# Fitting a nanobody to the side of a helical bundle

How do you bind a helical surface where greasy side chains lie right beside carboxylates? That is the problem posed by this four-helix bundle protein from Bacteroidales. Covering its leucines and isoleucines can pay, but stripping water from the neighboring acids costs energy unless they find new partners. Every structure and every effect on binding described here is computed, not measured.

Target sequence: MNNAIDLAFLTVKVATLKDEKAKMIVEGASLAYNIAQVTRFRSMIVELSQICNYIVYKARITGECTQGEYDLALECQRQIEECNKQIAKHETMTMVDGISLLIDMLGNLNKK

Starting nanobody: EVQLVESGGGLVQAGGSLRLSCVASGIDVRSNLMAWYRQPPGNERDWVATIFRIVTVYADSVKGRFTVSRDNAKNTLYLQMNSLEPEDTATYYCWDHFNGIWGQGTLVTVSS

In silico complex, binder last:
């Protein structure tokens, strides 16, 4: 299931909602989703880093590095860069969702 | 004892597909550095693909046509070969980088 497409659809629904309670529930779900994505990509970076460390360690001990091992290390670097881009994106959306929830809460308090 | 047993080879027409299997014992394919190699008739073994944990890399000659995957429950590594060409004719081997263990090989013949 493509959760990014589902989240985009949910975001559009929030923009059209008139019920303040429903709007805040949807915003909370969006926030939780974006936090989960940051956690997921950070875990991927850890694993990719461990792969690179293993390849470097093996190469130092054996004095050799196969083409497959070298390409694997290069791909890990590329994927880490992509993970960092995704983390930045989802952290921005987490901030947007969080601010939206705070503004909605303040709006409710202002109504007396 | 570490063992790797390849299967799924056979005769296929150009443009066709095959899926090779490598059943492993004595190691866990999920956590080991695994590769596919192939040896065309009368030639040296050529690197095809390497998989380690969440990263897979391919030789340029097979990129986009071949896909490596795993079934962790069956401790099996797969090579899905699509859009086969006569130059893909070879004995295909599964390789465990860390233990230095080859399988017996499975012959793939691609006819024009």
């Amino acid at each position: 299931m493509n959760n990014a497409i589902d989240l985009a659809f949910l975001t559009v629904k929030v923009a059209t909602l008139k019920d303040e309670k429903a709007k805040m529930i949807v915003e909370g779900a969006s926030l939780a989703y974006n936090i989960a994505q940051v956690t997921r990509f950070r875990s991927m970076i850890v694993e990719l880093s461990q792969i690179c460390n293993y390849i470097v360690y093996k190469a130092r001990i054996t004095g050799e590095c196969t083409q497959g091992e070298y390409d694997l290390a290069l791909e890990c670097q590329r994927q880490i860069e992509e993970c960092n881009k995704q983390i930045a994106k989802h952290e921005t959306m987490t901030m947007v969702d969080g601010i939206s929830l705070l503004i909605d809460m303040l709006g409710n308090l202002n109504k007396k | 004892e570490v063992q790797l047993v390849e299967s799924g080879g056979g005769l296929v027409q150009a443009g066709g597909s095959l899926r090779l299997s490598c059943v492993a014992s004595g190691i866990d394919v999920r956590s080991n550095l695994m590769a596919w190699y192939r040896q065309p008739p009368g030639n040296e073994r050529d690197w095809v693909a390497t998989i380690f944990r969440i990263v897979t890399v391919y030789a340029d000659s097979v990129k986009g046509r071949f896909t490596v995957s795993r079934d962790n429950a069956k401790n099996t590594l797969y090579l899905q070969m699509n859009s086969l060409e006569p130059e893909d004719t070879a004995t295909y081997y599964c390789w465990d980088h860390f233990n230095g263990i080859w399988g017996q090989g499975t012959l793939v013949t691609v006819s024009s």

Numbering runs sequentially along each chain rather than following an antibody scheme. Each trial is compared with the parent sequence, meaning the best design up to that point.

## CDR2 and the hydrophobic patch

In the starting model, the binder's CDR2 covers target Leu48, Ile51 and Leu72, while CDR1 and CDR3 meet target Glu69.

Trial 1 makes Val55→Trp in CDR2, and predicted affinity is much lower. The valine nestles among target Ile51, Leu72, Glu75 and Cys76, whereas the tryptophan variant has no reliable modelled placement. An indole is probably too large for that space.

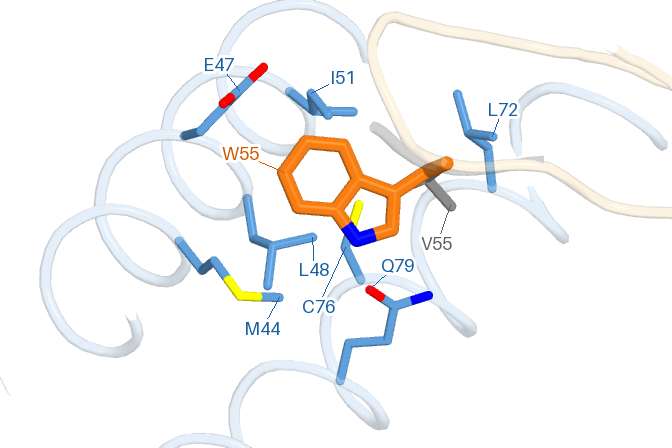
Val55→Trp is overlaid on the parent pose near target Leu48, Ile51 and Leu72, with the old side chain gray, the new one orange and target residues blue. Dashes in these pictures mark polar contacts in a single prediction; some don't hold up in repeat predictions, and the text doesn't count them.

Trial 2, Thr50→Leu in CDR2, ranks far worse. The threonine lies against target Gly68, and with leucine the binder finds no convincing pose. Glycine lets a partner come very close to the helix backbone, so a longer side chain may hold the two surfaces apart.

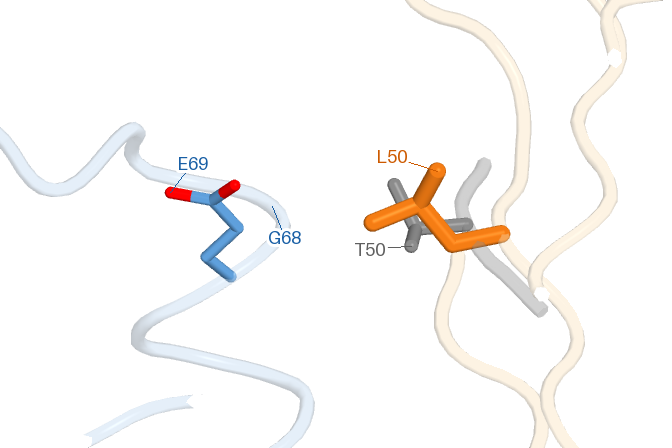
Thr50→Leu is shown with target Gly68 and Glu69.

In trial 3, Val55→Arg is strongly disfavored by the calculation. Arginine could in principle pair with target Glu75, one of the valine's contacts, but no dependable complex emerges. Together with the tryptophan result, this suggests a tight, mostly nonpolar spot that handles long or bulky side chains poorly.

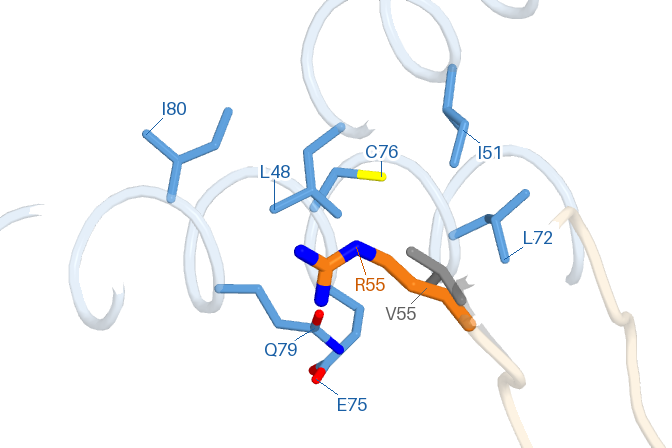
Val55→Arg is superimposed on the parent pose among target Ile51, Leu72, Glu75 and Cys76.

## The loops along the acidic border

Trial 4 combines Leu33→Asp in CDR1 with Phe52→Tyr, Arg53→Ile and Ile54→Ala in CDR2, and it underperforms badly in silico. In the parent sequence, the leucine touches target Glu69, and the phenylalanine covers target Ile51, Tyr54 and Leu72. The arginine forms a salt bridge with target Glu47, while the isoleucine rests on that glutamate and target Leu48. The variant cannot be placed with confidence, and the blame cannot be divided among its mutations from this result.

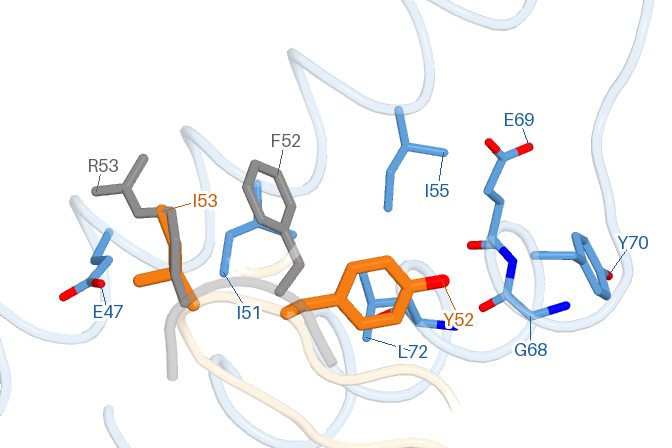
Phe52→Tyr and Arg53→Ile are laid onto the parent pose near target Glu47, Ile51 and Leu72.

Predicted affinity is lower in trial 5, with Val57→Ala in CDR2. The valine spans target Asp71, Leu72 and Glu75 along one helix. Alanine leaves the pose uncertain, plausibly because a lone methyl group cannot cover that stretch.

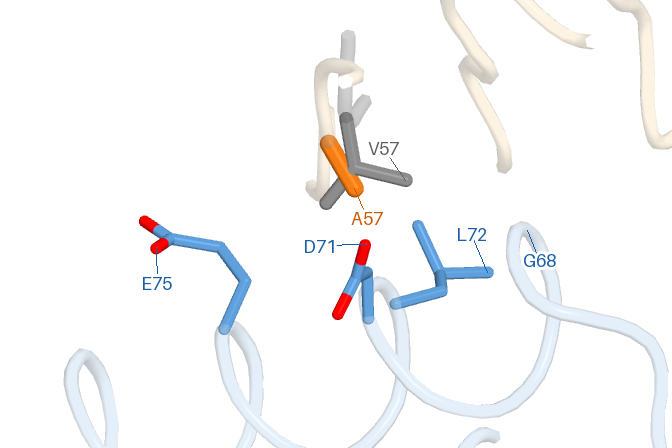
Val57→Ala appears beside target Asp71, Leu72 and Glu75.

Trial 6 brings together Phe52→Asn, Arg53→Ser, Val55→Ile and, in CDR3, Phe98→Tyr, and ranks far worse. The set removes an aromatic ring from the hydrophobic patch and takes away the charged partner of target Glu47. It also enlarges the enclosed valine and adds a hydroxyl to the ring that meets target Tyr54. Any of these could contribute, and there is no trustworthy pose to tell them apart.

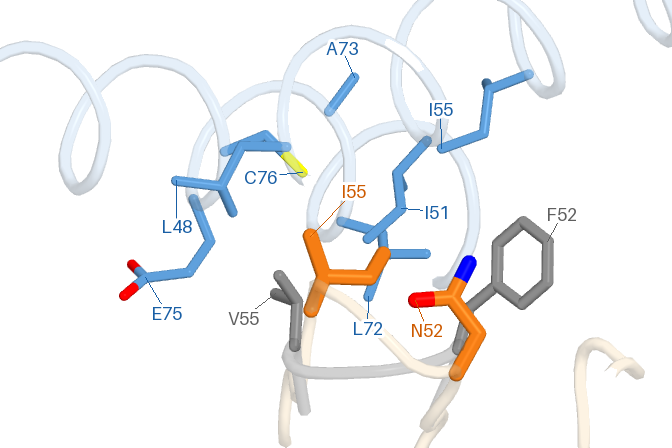
Val55→Ile and Phe52→Asn are overlaid on the parent pose with target Leu48, Ile51 and Leu72.

The calculation strongly disfavors trial 7, Leu33→Arg. A positive charge looks attractive on paper because the leucine lies against target Glu69, yet the variant has no well-defined docking geometry. Glutamate also offers methylene groups for packing, and that nonpolar contact may be what leucine exploits.

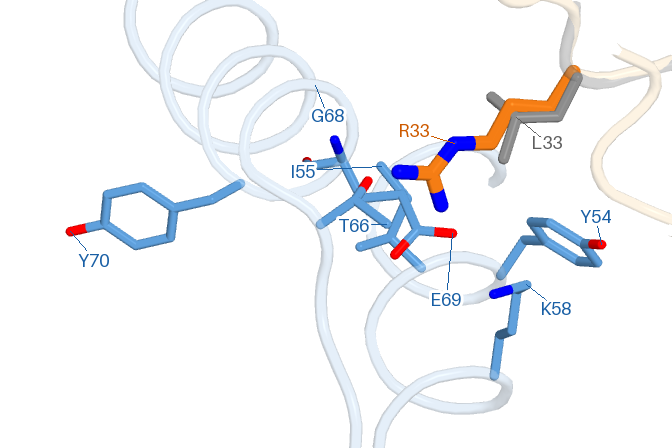
Leu33→Arg is placed on the parent pose near target Tyr54, Lys58 and Glu69.

Trial 8, Val57→Ile, underperforms in silico. With just one extra carbon, the contacts with target Asp71, Leu72 and Glu75 can no longer be assigned reliably. Since alanine also loses ground, shape seems to matter here in a way that hydrophobicity alone does not capture.

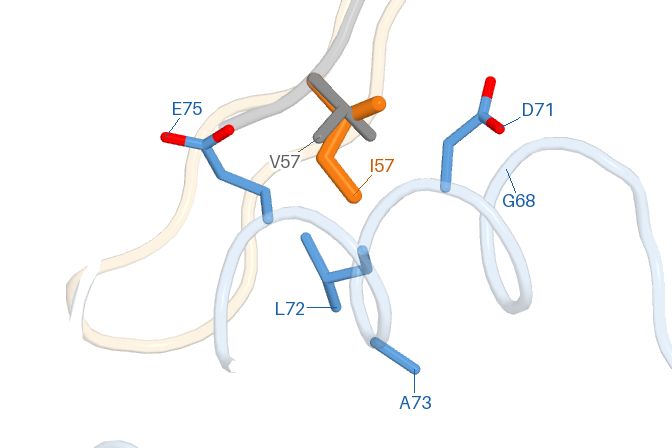
Val57→Ile is superimposed on the parent pose beside target Asp71, Leu72 and Glu75.

Trial 9 changes all three loops through Arg30→Glu, Ile54→Ser, His97→Trp and Gly100→Glu, giving much lower predicted affinity. Binder Arg30 and Gly100 have no persistent contacts to lose. However, binder Ile54 leans on target Glu47 and Leu48, and binder His97 hydrogen-bonds to target Glu69. No clear pose results. The bulky tryptophan, lost packing and extra negative charge near an acidic surface are all possible causes.

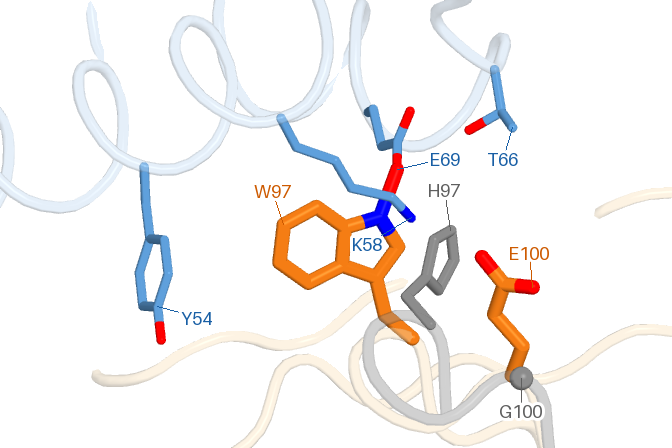
His97→Trp and Gly100→Glu are shown with target Tyr54, Lys58 and Glu69.

In trial 10, Leu33→Asp alone ranks worse. It puts a carboxylate where leucine touches target Glu69, so repulsion is a reasonable guess, although the new placement is unresolved. Neither charge tried here matches leucine. The loss is smaller than in trial 4, which suggests that the other mutations there add damage of their own.

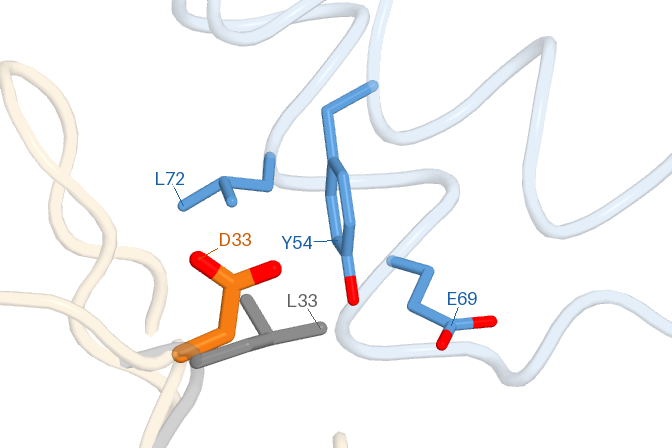
Leu33→Asp is laid onto the parent pose near target Tyr54, Glu69 and Leu72.

## The flank and tip of CDR2

Trial 11, Tyr58→Phe, ranks better and is carried into the parent sequence. Neither ring makes a lasting contact with the target, though elsewhere binder Trp95 gains packing against target Thr66. Removing the hydroxyl may act indirectly, but the contacts do not show how.

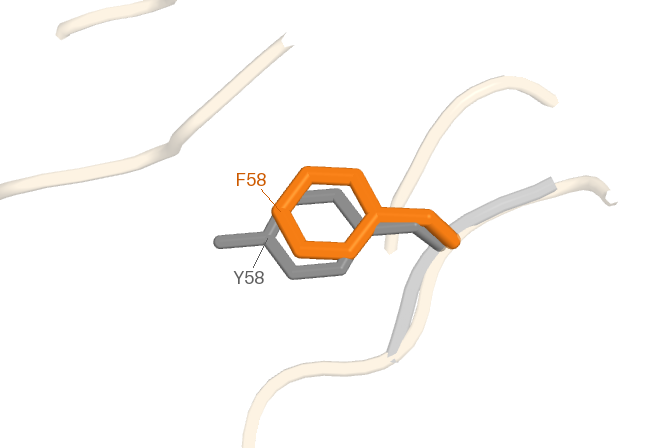
Tyr58→Phe is shown with no target residue close enough to draw.

With Arg53→Gln in trial 12, predicted affinity is lower. The arginine lies across target Glu47 and Ile51, forming a salt bridge to the former and a hydrogen bond to target Gln50. Glutamine is shorter and neutral, and the variant lacks a credible pose. The parent's current arrangement appears to rely on some of those interactions.

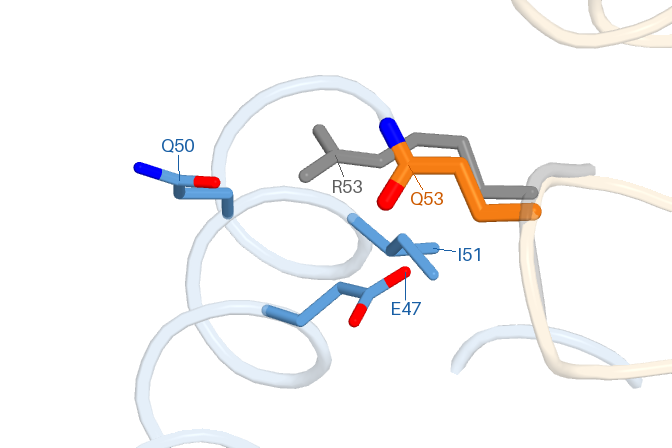
Arg53→Gln appears with target Glu47, Gln50 and Ile51.

Trial 13, Ile54→Ser, is favored by the calculation and becomes the parent sequence. Packing against target Glu47 and Leu48 gives way to hydrogen bonds with Glu47, including one involving backbone. A small hydroxyl-bearing residue plausibly suits this carboxylate better than a hydrocarbon does.

The pose also shifts. Binder Leu33 picks up target Ile51, and the binder's framework Trp47 trades target Gln67 for Leu72 and Glu75. Meanwhile, binder Thr50 leaves target Gly68, and binder Phe52 leaves target Tyr54. The same serine is present in trial 9, so a losing combination can hide a useful mutation.

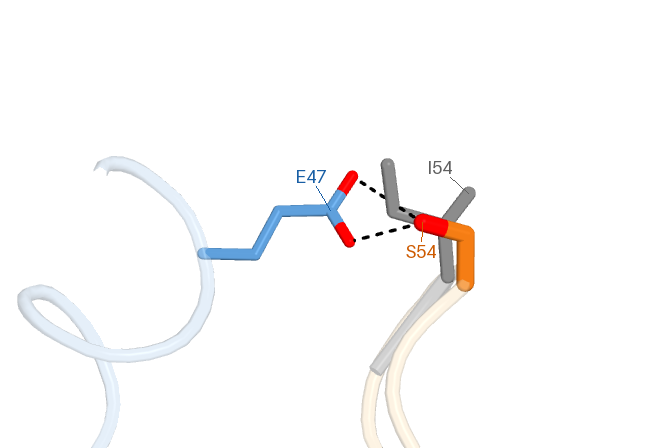
Ile54→Ser is shown beside target Glu47, with the old binder laid onto the new pose.

## CDR3 and CDR2 across the helical face

Trial 14, Gly100→Glu in CDR3, leaves predicted affinity essentially unchanged and is not kept. Glycine has no regular partner, while glutamate forms a salt bridge with target Lys58. The attraction may only just repay the cost of shedding water and ordering a flexible side chain.

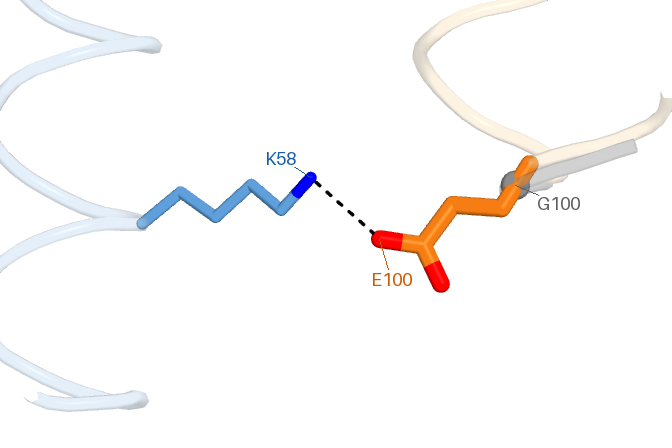
Gly100→Glu is drawn with target Lys58.

Trial 15 combines Phe52→Tyr, Arg53→Ile, Val57→Leu and His97→Glu, and it outperforms the parent sequence in silico. All four are carried forward. The tyrosine keeps the ring's contacts with target Gln50 and Ile51, adds packing on Glu47 and hydrogen-bonds to Gln50. The isoleucine rests on target Glu47, which is all the arginine still does in the shifted pose, so no salt bridge is sacrificed.

The leucine retains the valine's contacts with target Leu72, Glu75 and Cys76 and reaches across to Leu48. In CDR3, the glutamate gives up the histidine's backbone hydrogen bond to target Tyr54 but stays against that residue. It adds contacts with target Ile55 and Glu69 and a salt bridge to Lys58, at the price of sitting near the like charge of Glu69. Binder Leu33 loses touch with target Tyr54.

No single mutation can claim the gain. The first two also occur in trial 4, where both the parent and the accompanying mutations differ.

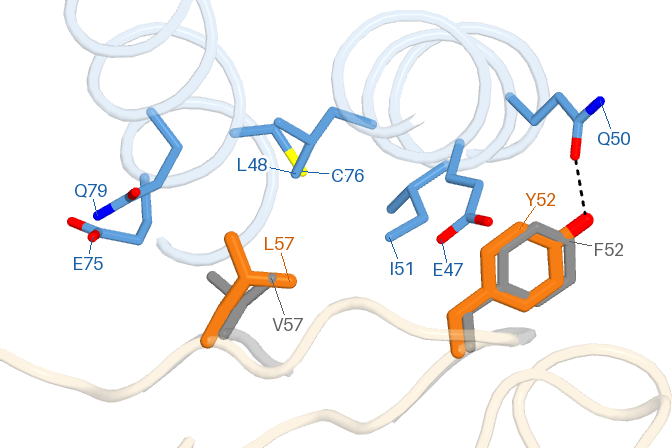
Val57→Leu and Phe52→Tyr are shown among target Glu47, Leu48, Gln50, Ile51 and Cys76.

Trial 16, Leu57→Phe, ranks far worse. The ring keeps all of the leucine's partners and adds target Ile51 and Gln79, so lost contacts do not explain the result. A broad, rigid ring may fit between the helices less comfortably than leucine, even while touching more of them.

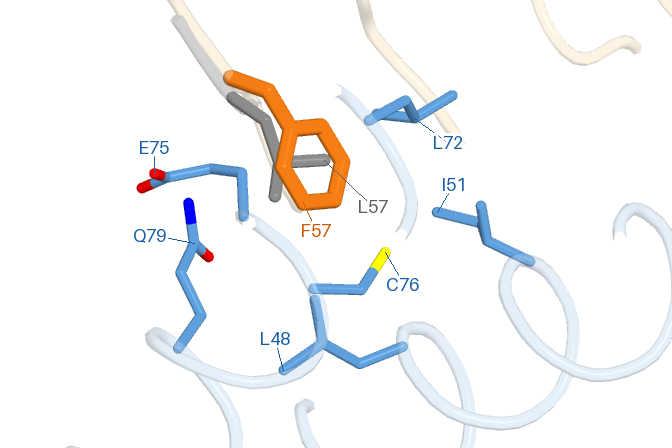
Leu57→Phe appears among target Leu48, Ile51, Leu72, Cys76 and Gln79.

In trial 17, Leu33→Ser, Ile53→Leu, Val55→Ser and Leu57→Tyr together lower predicted affinity sharply. In the parent sequence, binder Leu33 covers target Ile51, and binder Ile53 touches target Glu47. Binder Val55 now sits against target Met44, Glu47 and Leu48, with a backbone hydrogen bond to Glu47. The variant has no reliable pose. The serines remove nonpolar surface and the tyrosine may repeat the trouble seen with phenylalanine, but these effects are not separated.

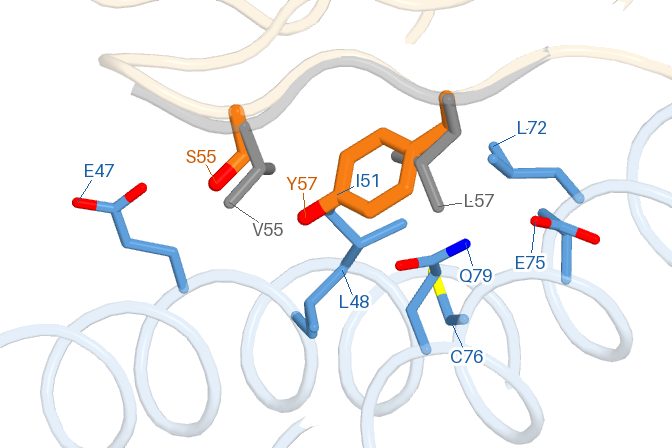
Leu57→Tyr and Val55→Ser are overlaid on the parent pose near target Glu47, Leu48 and Leu72.

Trial 18, Glu97→Leu, is disfavored by the calculation. Leucine still touches target Tyr54 but loses the contacts with Ile55 and Glu69 and the salt bridge to Lys58. This single mutation suggests that the glutamate's interactions outweigh any repulsion from target Glu69.

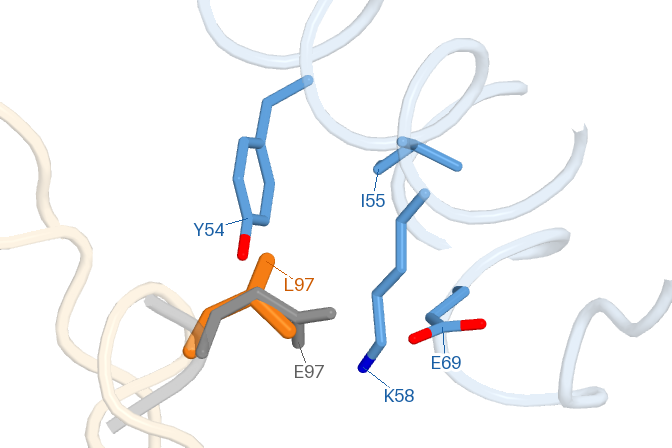
Glu97→Leu is shown with target Tyr54, Ile55, Lys58 and Glu69.

Trial 19 makes Leu33→Asn, Thr50→Ile, Tyr52→Phe and Glu97→Ile, and underperforms by a wide margin in silico. The first two alter side chains resting on target Ile51 and Leu72, respectively. The others remove the tyrosine hydroxyl near target Gln50 and the charge paired with target Lys58. Those losses could add up, though the complex is too uncertain to say which dominates.

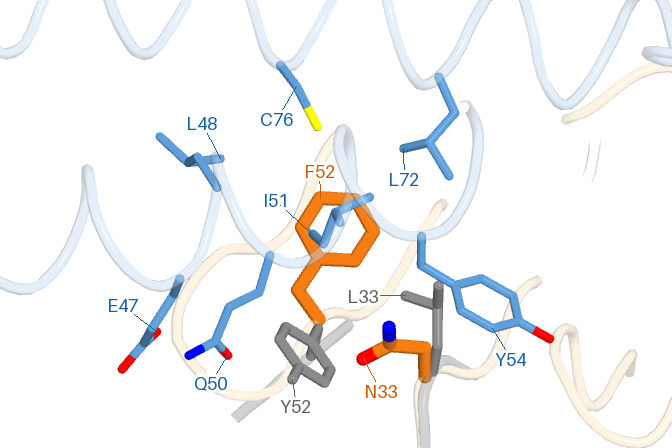
Tyr52→Phe and Leu33→Asn are superimposed on the parent pose near target Glu47, Gln50 and Ile51.

## The interface as a whole

The best design comes from trial 15 and carries Phe52→Tyr, Arg53→Ile, Ile54→Ser, Val57→Leu, Tyr58→Phe and His97→Glu. It ranks far better than the start, and its interface is predicted with moderate confidence.

Final nanobody: EVQLVESGGGLVQAGGSLRLSCVASGIDVRSNLMAWYRQPPGNERDWVATIYISVTLFADSVKGRFTVSRDNAKNTLYLQMNSLEPEDTATYYCWDEFNGIWGQGTLVTVSS

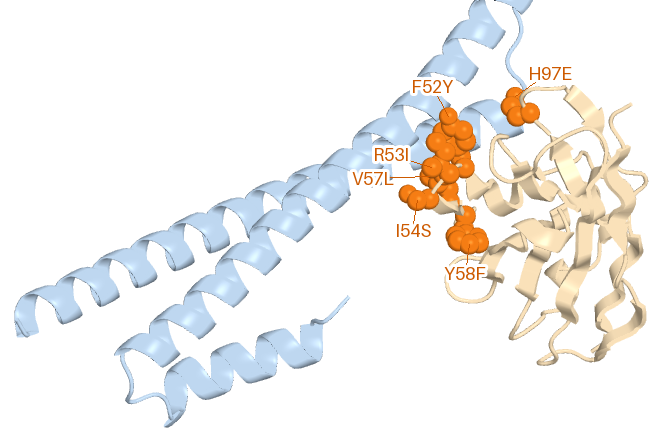
The whole final complex has the target in pale blue and the binder in pale orange, with side chains that differ from the start as orange spheres.

The predictions favor a center of moderately sized aliphatic side chains. Binder Leu33, Val55 and Leu57 together cover target Met44, Leu48, Ile51, Leu72 and Cys76. Binder Thr50 and the framework's Tyr37 and Trp47 support them along the helix bearing target Gly68 and Leu72.

Around that center, they favor well-placed polar groups: binder Ser54 for target Glu47, binder Tyr52 for target Gln50, and binder Glu97 for target Lys58. Binder Ile53 and Phe98 add packing at the edges, and binder Phe58 is preferred without a direct contact. Of these, Ser54, Phe58 and Glu97 have the support of single-mutation comparisons.

What the predictions argue against, on the binder, is tryptophan or arginine at position 55, an aromatic ring at 57, leucine at 50 and a charge at 33. On this surface, an extra contact or salt bridge does not by itself mean higher predicted affinity.